Designing a nanobody against a plasmid stabilization system protein

The starting design is a 120-residue nanobody (VHH) that sits against a mostly helical face of its target, a plasmid stabilization system protein, or possibly one domain of it.

Target sequence: MSFQVRLNKKIRSILFSLPRSHQVRIGGLIDKLSENPYPSKARFVAISSANFDIKKCKGHQTRFRVQLGEYRLIYEVDEPNQLVLILKLDTRGDAY

Starting binder: QVQLQESGGGLVQAGGSLRLSCAASGSYLSAPLAGWYRQAPGKQRELLASITIVHFTLYADSVKDRFTISRDNAKNTVYLQINSLKPEDTAVYYCNSSSFRRRGRIDDYWGQGTQVTVSS

Structure prediction before any mutation:
Amino acid sequence: MSFQVRLNKKIRSILFSLPRSHQVRIGGLIDKLSENPYPSKARFVAISSANFDIKKCKGHQTRFRVQLGEYRLIYEVDEPNQLVLILKLDTRGDAY
Amino acid sequence: QVQLQESGGGLVQAGGSLRLSCAASGSYLSAPLAGWYRQAPGKQRELLASITIVHFTLYADSVKDRFTISRDNAKNTVYLQINSLKPEDTAVYYCNSSSFRRRGRIDDYWGQGTQVTVSS
């Protein structure tokens, strides 16, 4: 059963302003999260060969983070409602 | 190789509507990220809307109330419904299909564009 991925208006605005290569990468992540929002051993997805480094956030049961080059995405999984809530999308200009 | 063909452009009066289509052909049956862009004379090409395989959509603020992107994955076709057209919407409209190939790299395909002209 697939998950619905949701973003608030602020995060949608940030995503829209990113360079196109970043938008493509995040689009692929959204598709992956819709299918399976958890860390996975599977290395191949039929649509894409991209791998995403998903880590659980410390101190949280259902919150995860993904590093995507110079930006980071944080999301929470609401399994009972089959939702993935994108909580934060930060650029890491100071780190890279 | 993927080839993209836009259709549905033309001359329309202000307040009118058009439905643009972007059909993909070639070796791929699906495009992970598809989008519609436009370019008016003397301006840079701008993103209007994008859509993923699972129908997640993004819109430019300037068009979100008037434009609707959709896709039919079985037909490898992406649509842009453009309503309440204004003369400032006059531009060449391009569709785009993007997919991952390697880490940090994307394969990128563009159509040749379809002209939309809105008369006042």

Every structure and binding verdict here comes from computation, with no experimental data behind it. Residues are numbered sequentially along each chain, without an antibody numbering scheme.

In the binder's CDR2, T52 and V54 meet target D31, F56 lies against target L7, R12 and I30, and L58 touches target R12 and L15. Framework residues L47 and A60 cover target F16. Binder L33, S98 and I106 gather around target V24, while F100 rests on target R25. Target R20 is held by binder N96, D108 and W110. Each mutant is made from the best design so far, the incumbent, and compared with it.

1. Q: Is binding gained or reduced with S98K/I106T? A: Reduced, the prediction says. Both original CDR3 residues touch target V24, and the mutant cannot be placed reliably on the target. A long, charged lysine and a smaller, polar threonine may suit that hydrophobic spot poorly, but their effects cannot be separated.

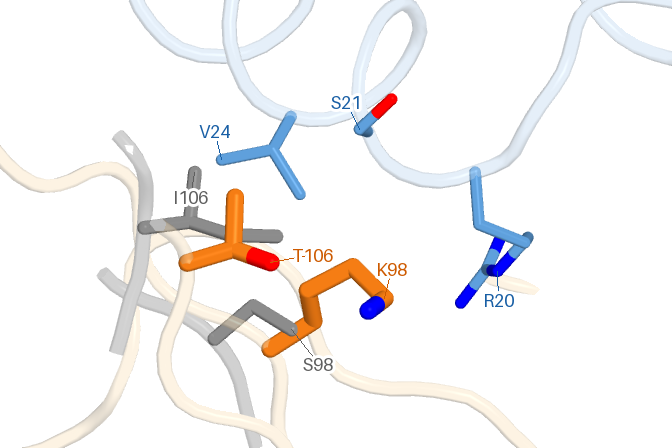
S98K/I106T near target R20, S21 and V24, with old side chains gray, new ones orange and target residues blue. Dashes in these pictures mark polar contacts in a single prediction; a bond that most other predictions lack is treated as absent in the text.

2. Q: How does the F100V mutant bind compared with the incumbent? A: It is predicted to bind about as well. The phenylalanine lies against target R25; the shorter valine meets target V24 instead, and binder S98 loses its contact there. One nonpolar contact seems to stand in for another, and the incumbent stays.

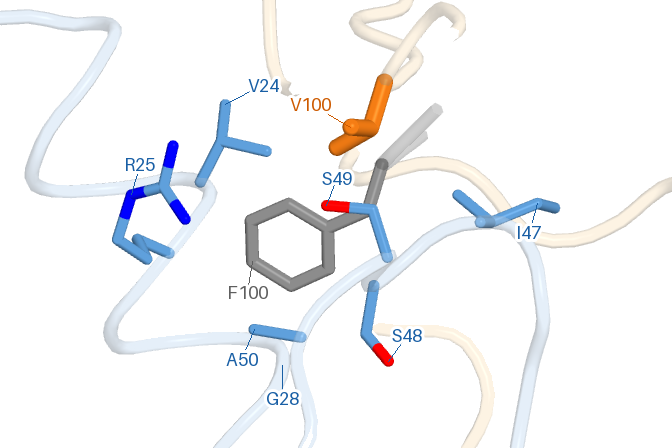
F100V with target V24, R25 and nearby residues.

3. Q: Which binds more tightly, the F56Q mutant or the incumbent? A: The incumbent, by a wide predicted margin. Binder F56 nestles among target L7, R12 and I30, and with glutamine no dependable binding arrangement emerges. A polar amide is probably a poor substitute for an aromatic ring on this largely hydrophobic patch.

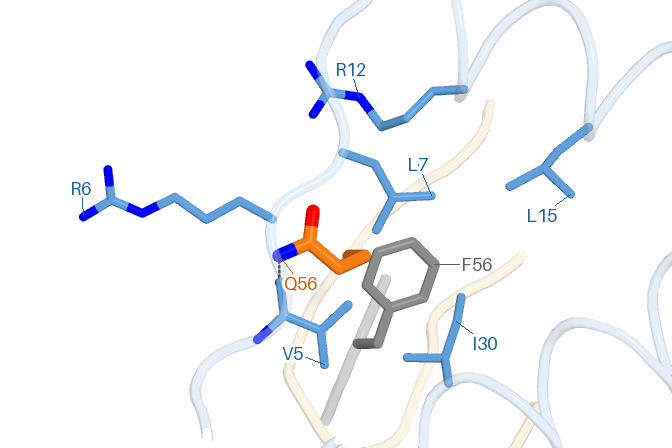
F56Q with target L7, R12, L15 and I30.

4. Q: Is T52H deleterious to binding? A: Yes, it is predicted to be. Binder T52 sits against target G27 and D31 and hydrogen-bonds to D31; the histidine mutant's position on the target is uncertain. Glycine lets a partner approach the helix closely, so a bulky ring may not fit where threonine does.

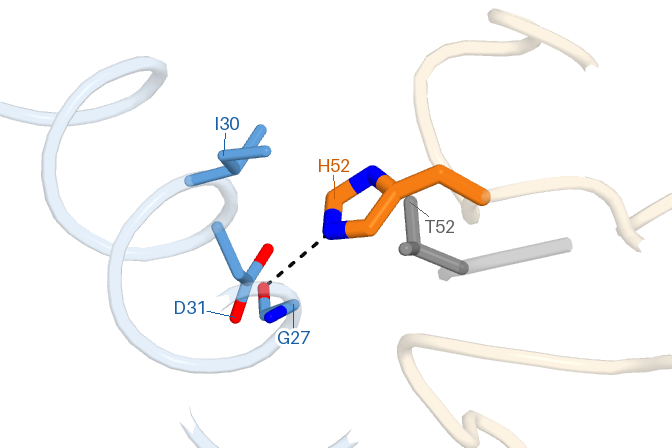
T52H with target G27, I30 and D31.

5. Q: What consequence does S98A have for binding? A: Predicted binding becomes stronger. Serine and alanine both contact target V24, so the contacts alone do not explain the gain. Removing a hydroxyl beside a hydrophobic side chain may help in this setting. S98A is carried forward in the new incumbent.

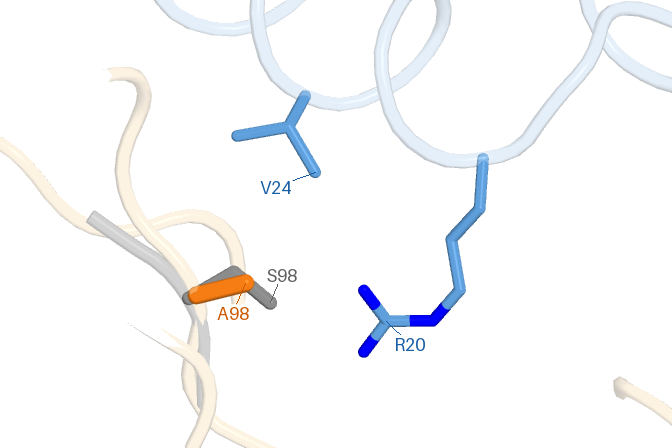
S98A with target R20 and V24.

6. Q: Is binding gained or reduced with L58R/Y59P? A: Greatly reduced, by prediction. Binder L58 lies across target R12, L15 and F16, while Y59 only grazes F16. The mutant has no trustworthy placement. Arginine would bring positive charge toward target R12, and proline could distort the binder's strand; either might be responsible.

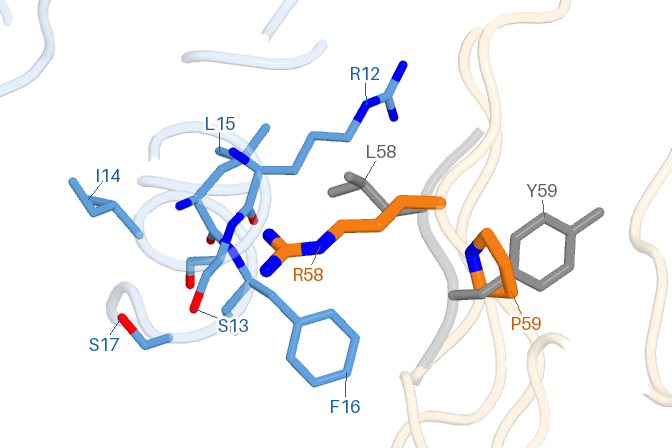
L58R/Y59P, with the mutant laid onto the earlier design's pose, near target R12, L15 and F16.

7. Q: How does the A31M mutant bind compared with the incumbent? A: Its modelled binding is much the same. The CDR1 alanine brushes target D31, and methionine finds no lasting partner. A backbone hydrogen bond appears between binder I53 and target D31 without a clear benefit. The change is not kept.

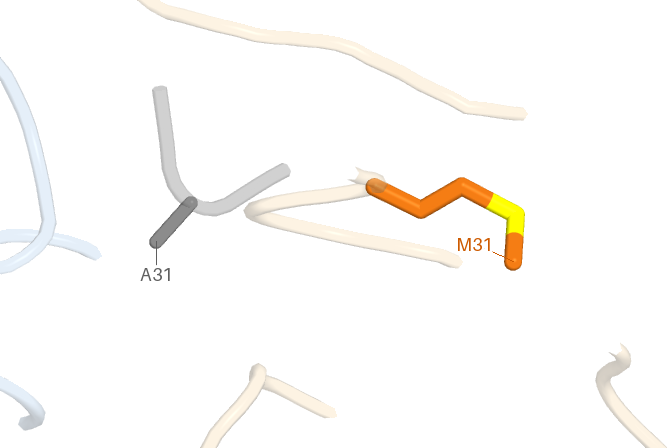
A31M, with the old binder laid onto the new pose and no target residue close enough to draw.

8. Q: Which binds more tightly, the F56D/D108N mutant or the incumbent? A: The incumbent is expected to, by far. The changes remove the ring that contacts target L7 and I30 and the charge that forms a salt bridge with target R20, leaving no convincing model of the complex. Their shares are unknown, though the result agrees with F56Q in suggesting that position 56 needs a hydrophobic side chain.

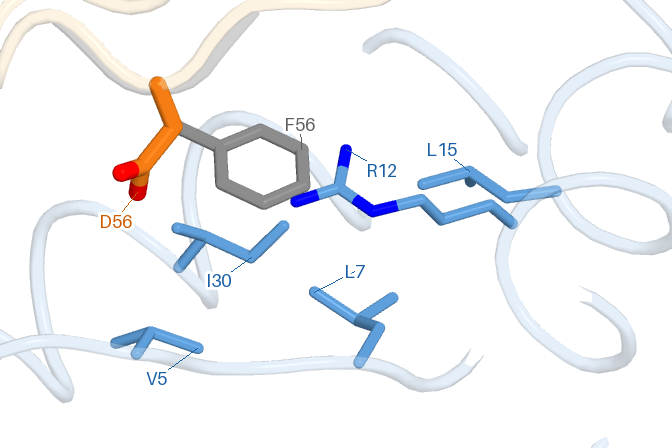
F56D, with the mutant laid onto the earlier design's pose, near target L7, R12, L15 and I30.

9. Q: Is S99T deleterious to binding? A: No, it is predicted to be neutral. Both residues only skim target V24, so the extra methyl group apparently finds little to do. The binder keeps S99.

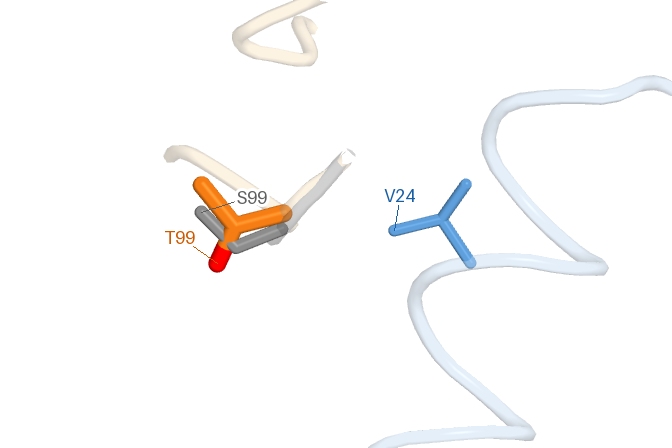
S99T with target V24.

10. Q: What consequence does S30R/R101M have for binding? A: Binding is computed to become weaker. Neither binder position holds a consistent contact with the target, before or after, so the contacts do not explain the loss. The incumbent stands.

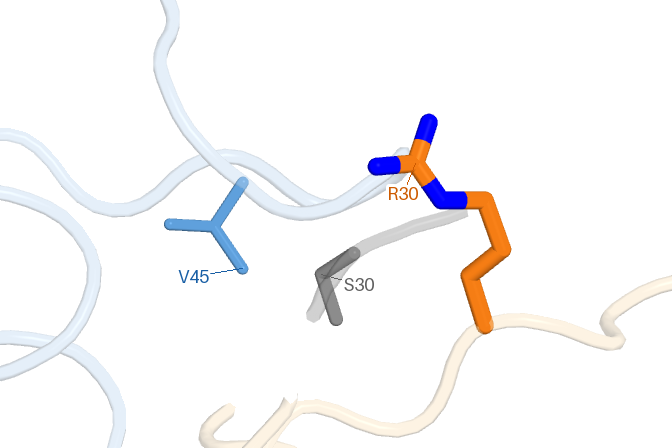
S30R, with the old binder laid onto the new pose, near target V45.

11. Q: Is binding gained or reduced with A34M/D108E? A: Gained, in the prediction. Glutamate preserves the salt bridge to target R20, and binder Y37 now also leans against that arginine. Binder position 34 has no stable target contact with either residue. The longer acid may accommodate R20 better, or methionine may act indirectly from within the binder. Both changes enter the incumbent.

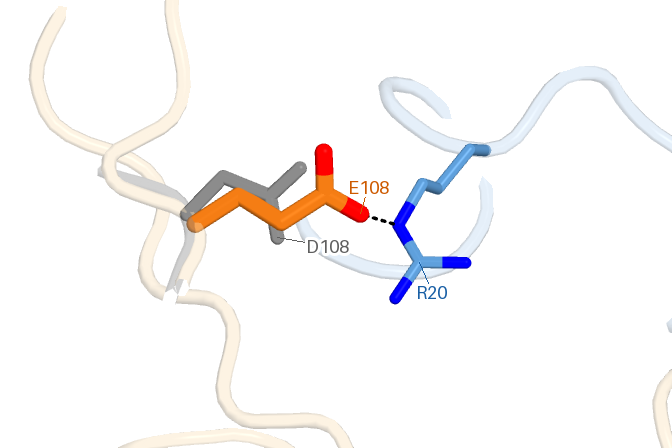
D108E with target R20.

12. Q: How does the S30F mutant bind compared with the incumbent? A: It is expected to bind about equally well. The serine brushes target I47, whereas phenylalanine rests on S49 in a target loop. This contact at the interface's edge seems to add little, and the change is dropped.

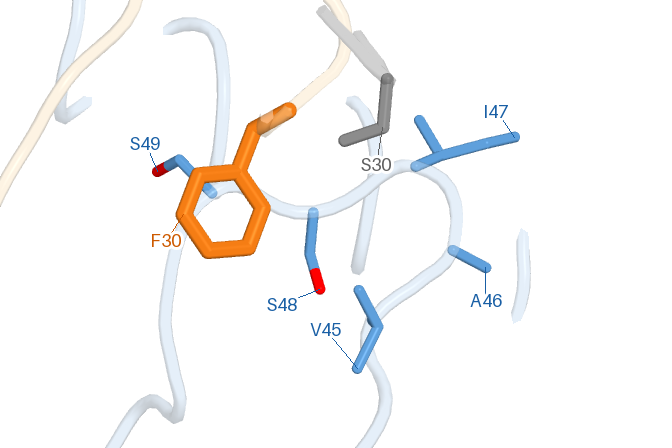
S30F with target I47, S49 and their neighbours.

13. Q: Which binds more tightly, the I106W/E108A mutant or the incumbent? A: The incumbent, as modelled. Tryptophan keeps isoleucine's contacts with target R20 and S21 but loses V24, and alanine gives up the salt bridge to R20. Losing the charge pair is a plausible cause, but the larger ring could also contribute.

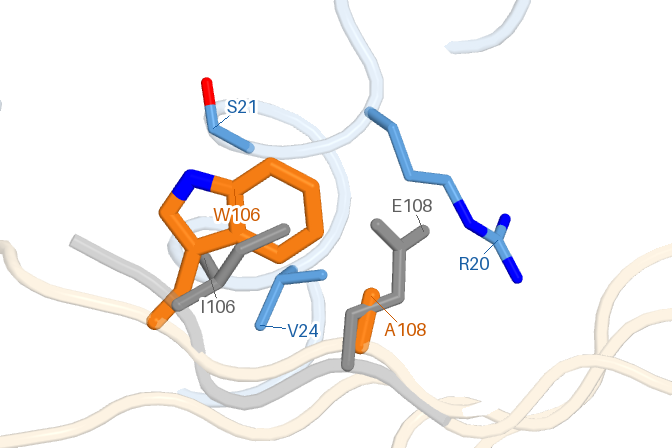
I106W/E108A with target R20, S21 and V24.

14. Q: Is S30L deleterious to binding? A: No, it is computed to be neutral. Leucine, like serine, makes only glancing contact with target I47. The backbone hydrogen bond from binder I53 to target D31 appears again, still without a clear gain. S30 stays.

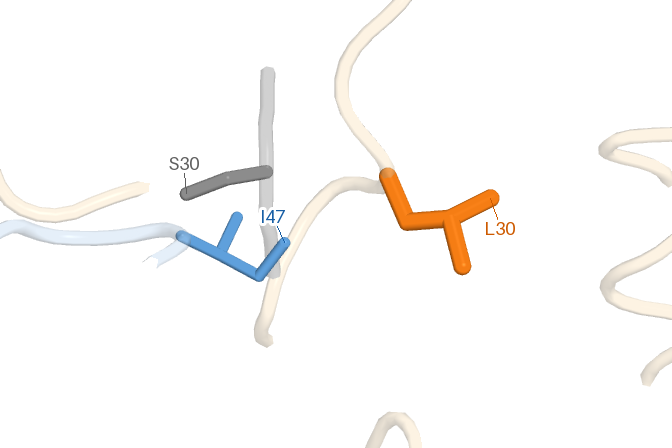
S30L, with the old binder laid onto the new pose, near target I47.

15. Q: What consequence does A98S have for binding? A: Essentially none is predicted. Both residues now touch target R20 and V24 only lightly. This reverses the change favored in mutant 5, so alanine's advantage may depend on its surroundings, which now include M34 and E108. The incumbent retains A98.

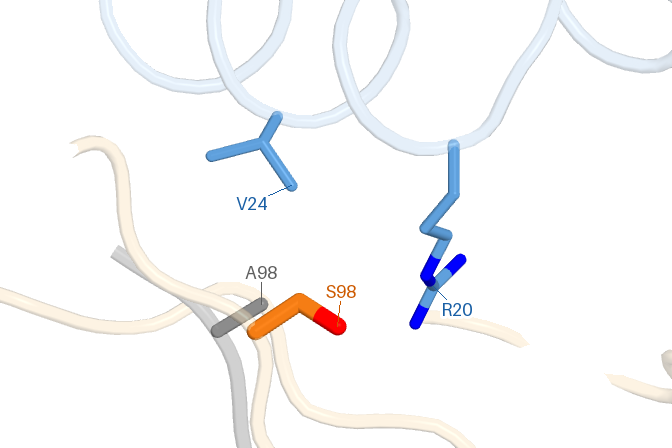
A98S with target R20 and V24.

16. Q: Is binding gained or reduced with F100L/I106F? A: A gain is predicted. At binder position 100, leucine keeps target R25 and trades target A50 for V24. At 106, phenylalanine keeps target R20 and S21 but leaves V24. The pair may share the helix surface more snugly, though neither change is tested alone. Both are carried forward.

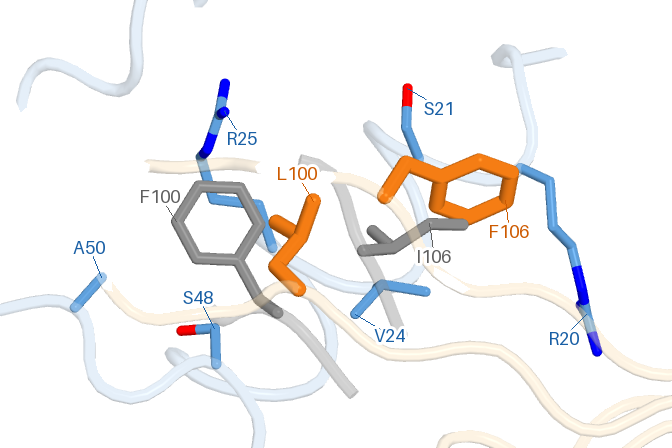
F100L/I106F with target R20, S21, V24 and R25.

17. Q: How does the L33Y/F106E mutant bind compared with the incumbent? A: It is predicted to bind far more weakly. Tyrosine keeps target Q23 and V24 but exchanges R20 for G27, and glutamate retains only S21. Binder S50 also loses its hydrogen bond to R20. New contacts do not compensate: binder I53 bonds to target D31, V54 touches target S34, and E108 regains a salt bridge to R20. Stripping the hydrophobic cover from R20 may be the cost, and either change could contribute.

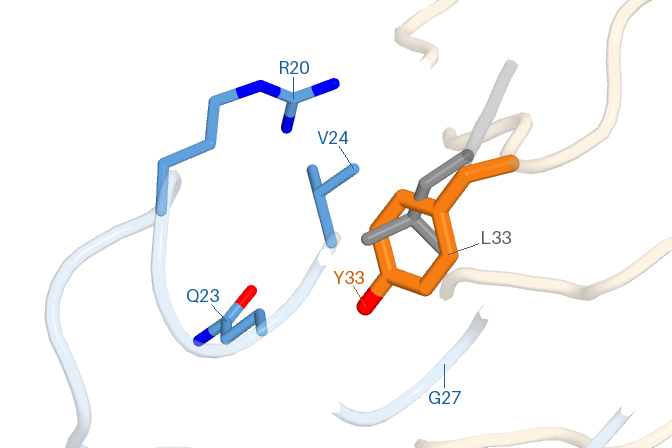
L33Y with target R20, Q23, V24 and G27.

18. Q: Which binds more tightly, the V54K mutant or the incumbent? A: The V54K mutant, by prediction. Valine simply rests against target D31. Lysine keeps that contact, adds a backbone hydrogen bond to D31, and reaches target E35 to form a salt bridge. The I53 backbone bond to D31 also returns, but it has appeared before without benefit, so a positive charge on this acidic stretch is the likelier explanation. V54K is kept.

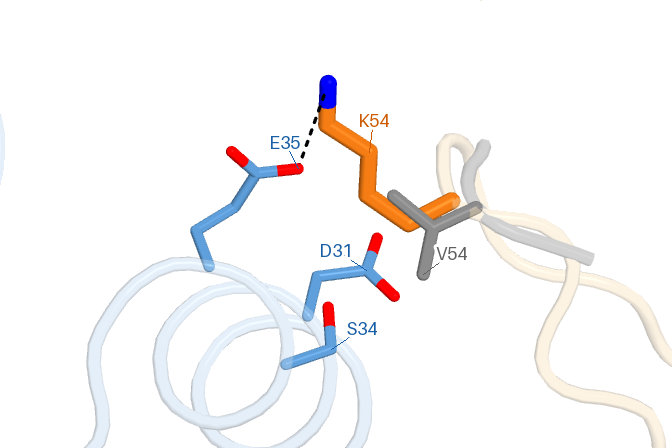
V54K with target D31, S34 and E35.

The best design overall carries A34M/V54K/S98A/F100L/I106F/D108E. Its interface is modelled with confidence, and it is predicted to bind far better than the starting design.

Final binder: QVQLQESGGGLVQAGGSLRLSCAASGSYLSAPLMGWYRQAPGKQRELLASITIKHFTLYADSVKDRFTISRDNAKNTVYLQINSLKPEDTAVYYCNSASLRRRGRFDEYWGQGTQVTVSS

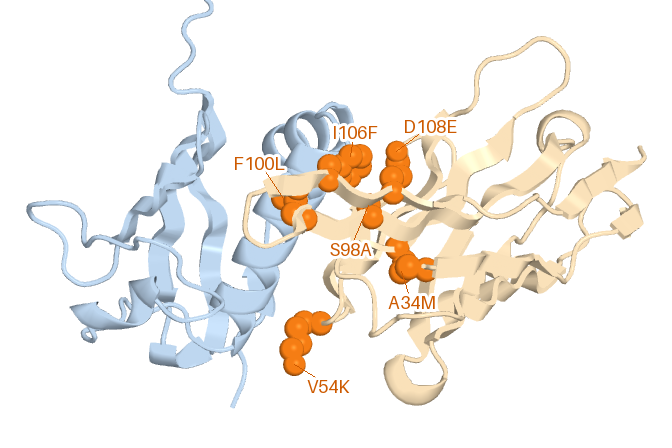
The whole final complex, with the target pale blue, the binder pale orange and side chains that differ from the start as orange spheres.

What does this target want from a binder? The predictions favor hydrophobic cover for target L7, L15, F16 and I30, supplied by binder F56, L58, L47 and A60. At the acidic end of the neighbouring helix, they favor a small hydrogen-bonding residue at binder 52, facing target G27 and D31, and a lysine at 54 to reach target E35.

Around target R20, V24 and R25, they favor nonpolar side chains such as binder L33, L100 and F106, with a small residue at 98. Target R20 also takes hydrogen bonds from binder Y37, S50 and N96. An acid at binder 108 is worth retaining on this evidence, although it is never changed alone and its salt bridge is not a steady feature of the final model. The single changes tried at binder 30, 31 and 99 make little predicted difference.

The predictions argue most directly against a polar residue at binder 56 or a bulky one at 52. On the less certain evidence of paired changes, they also disfavor charge at 58, 98 or 106, proline at 59 and tyrosine at 33.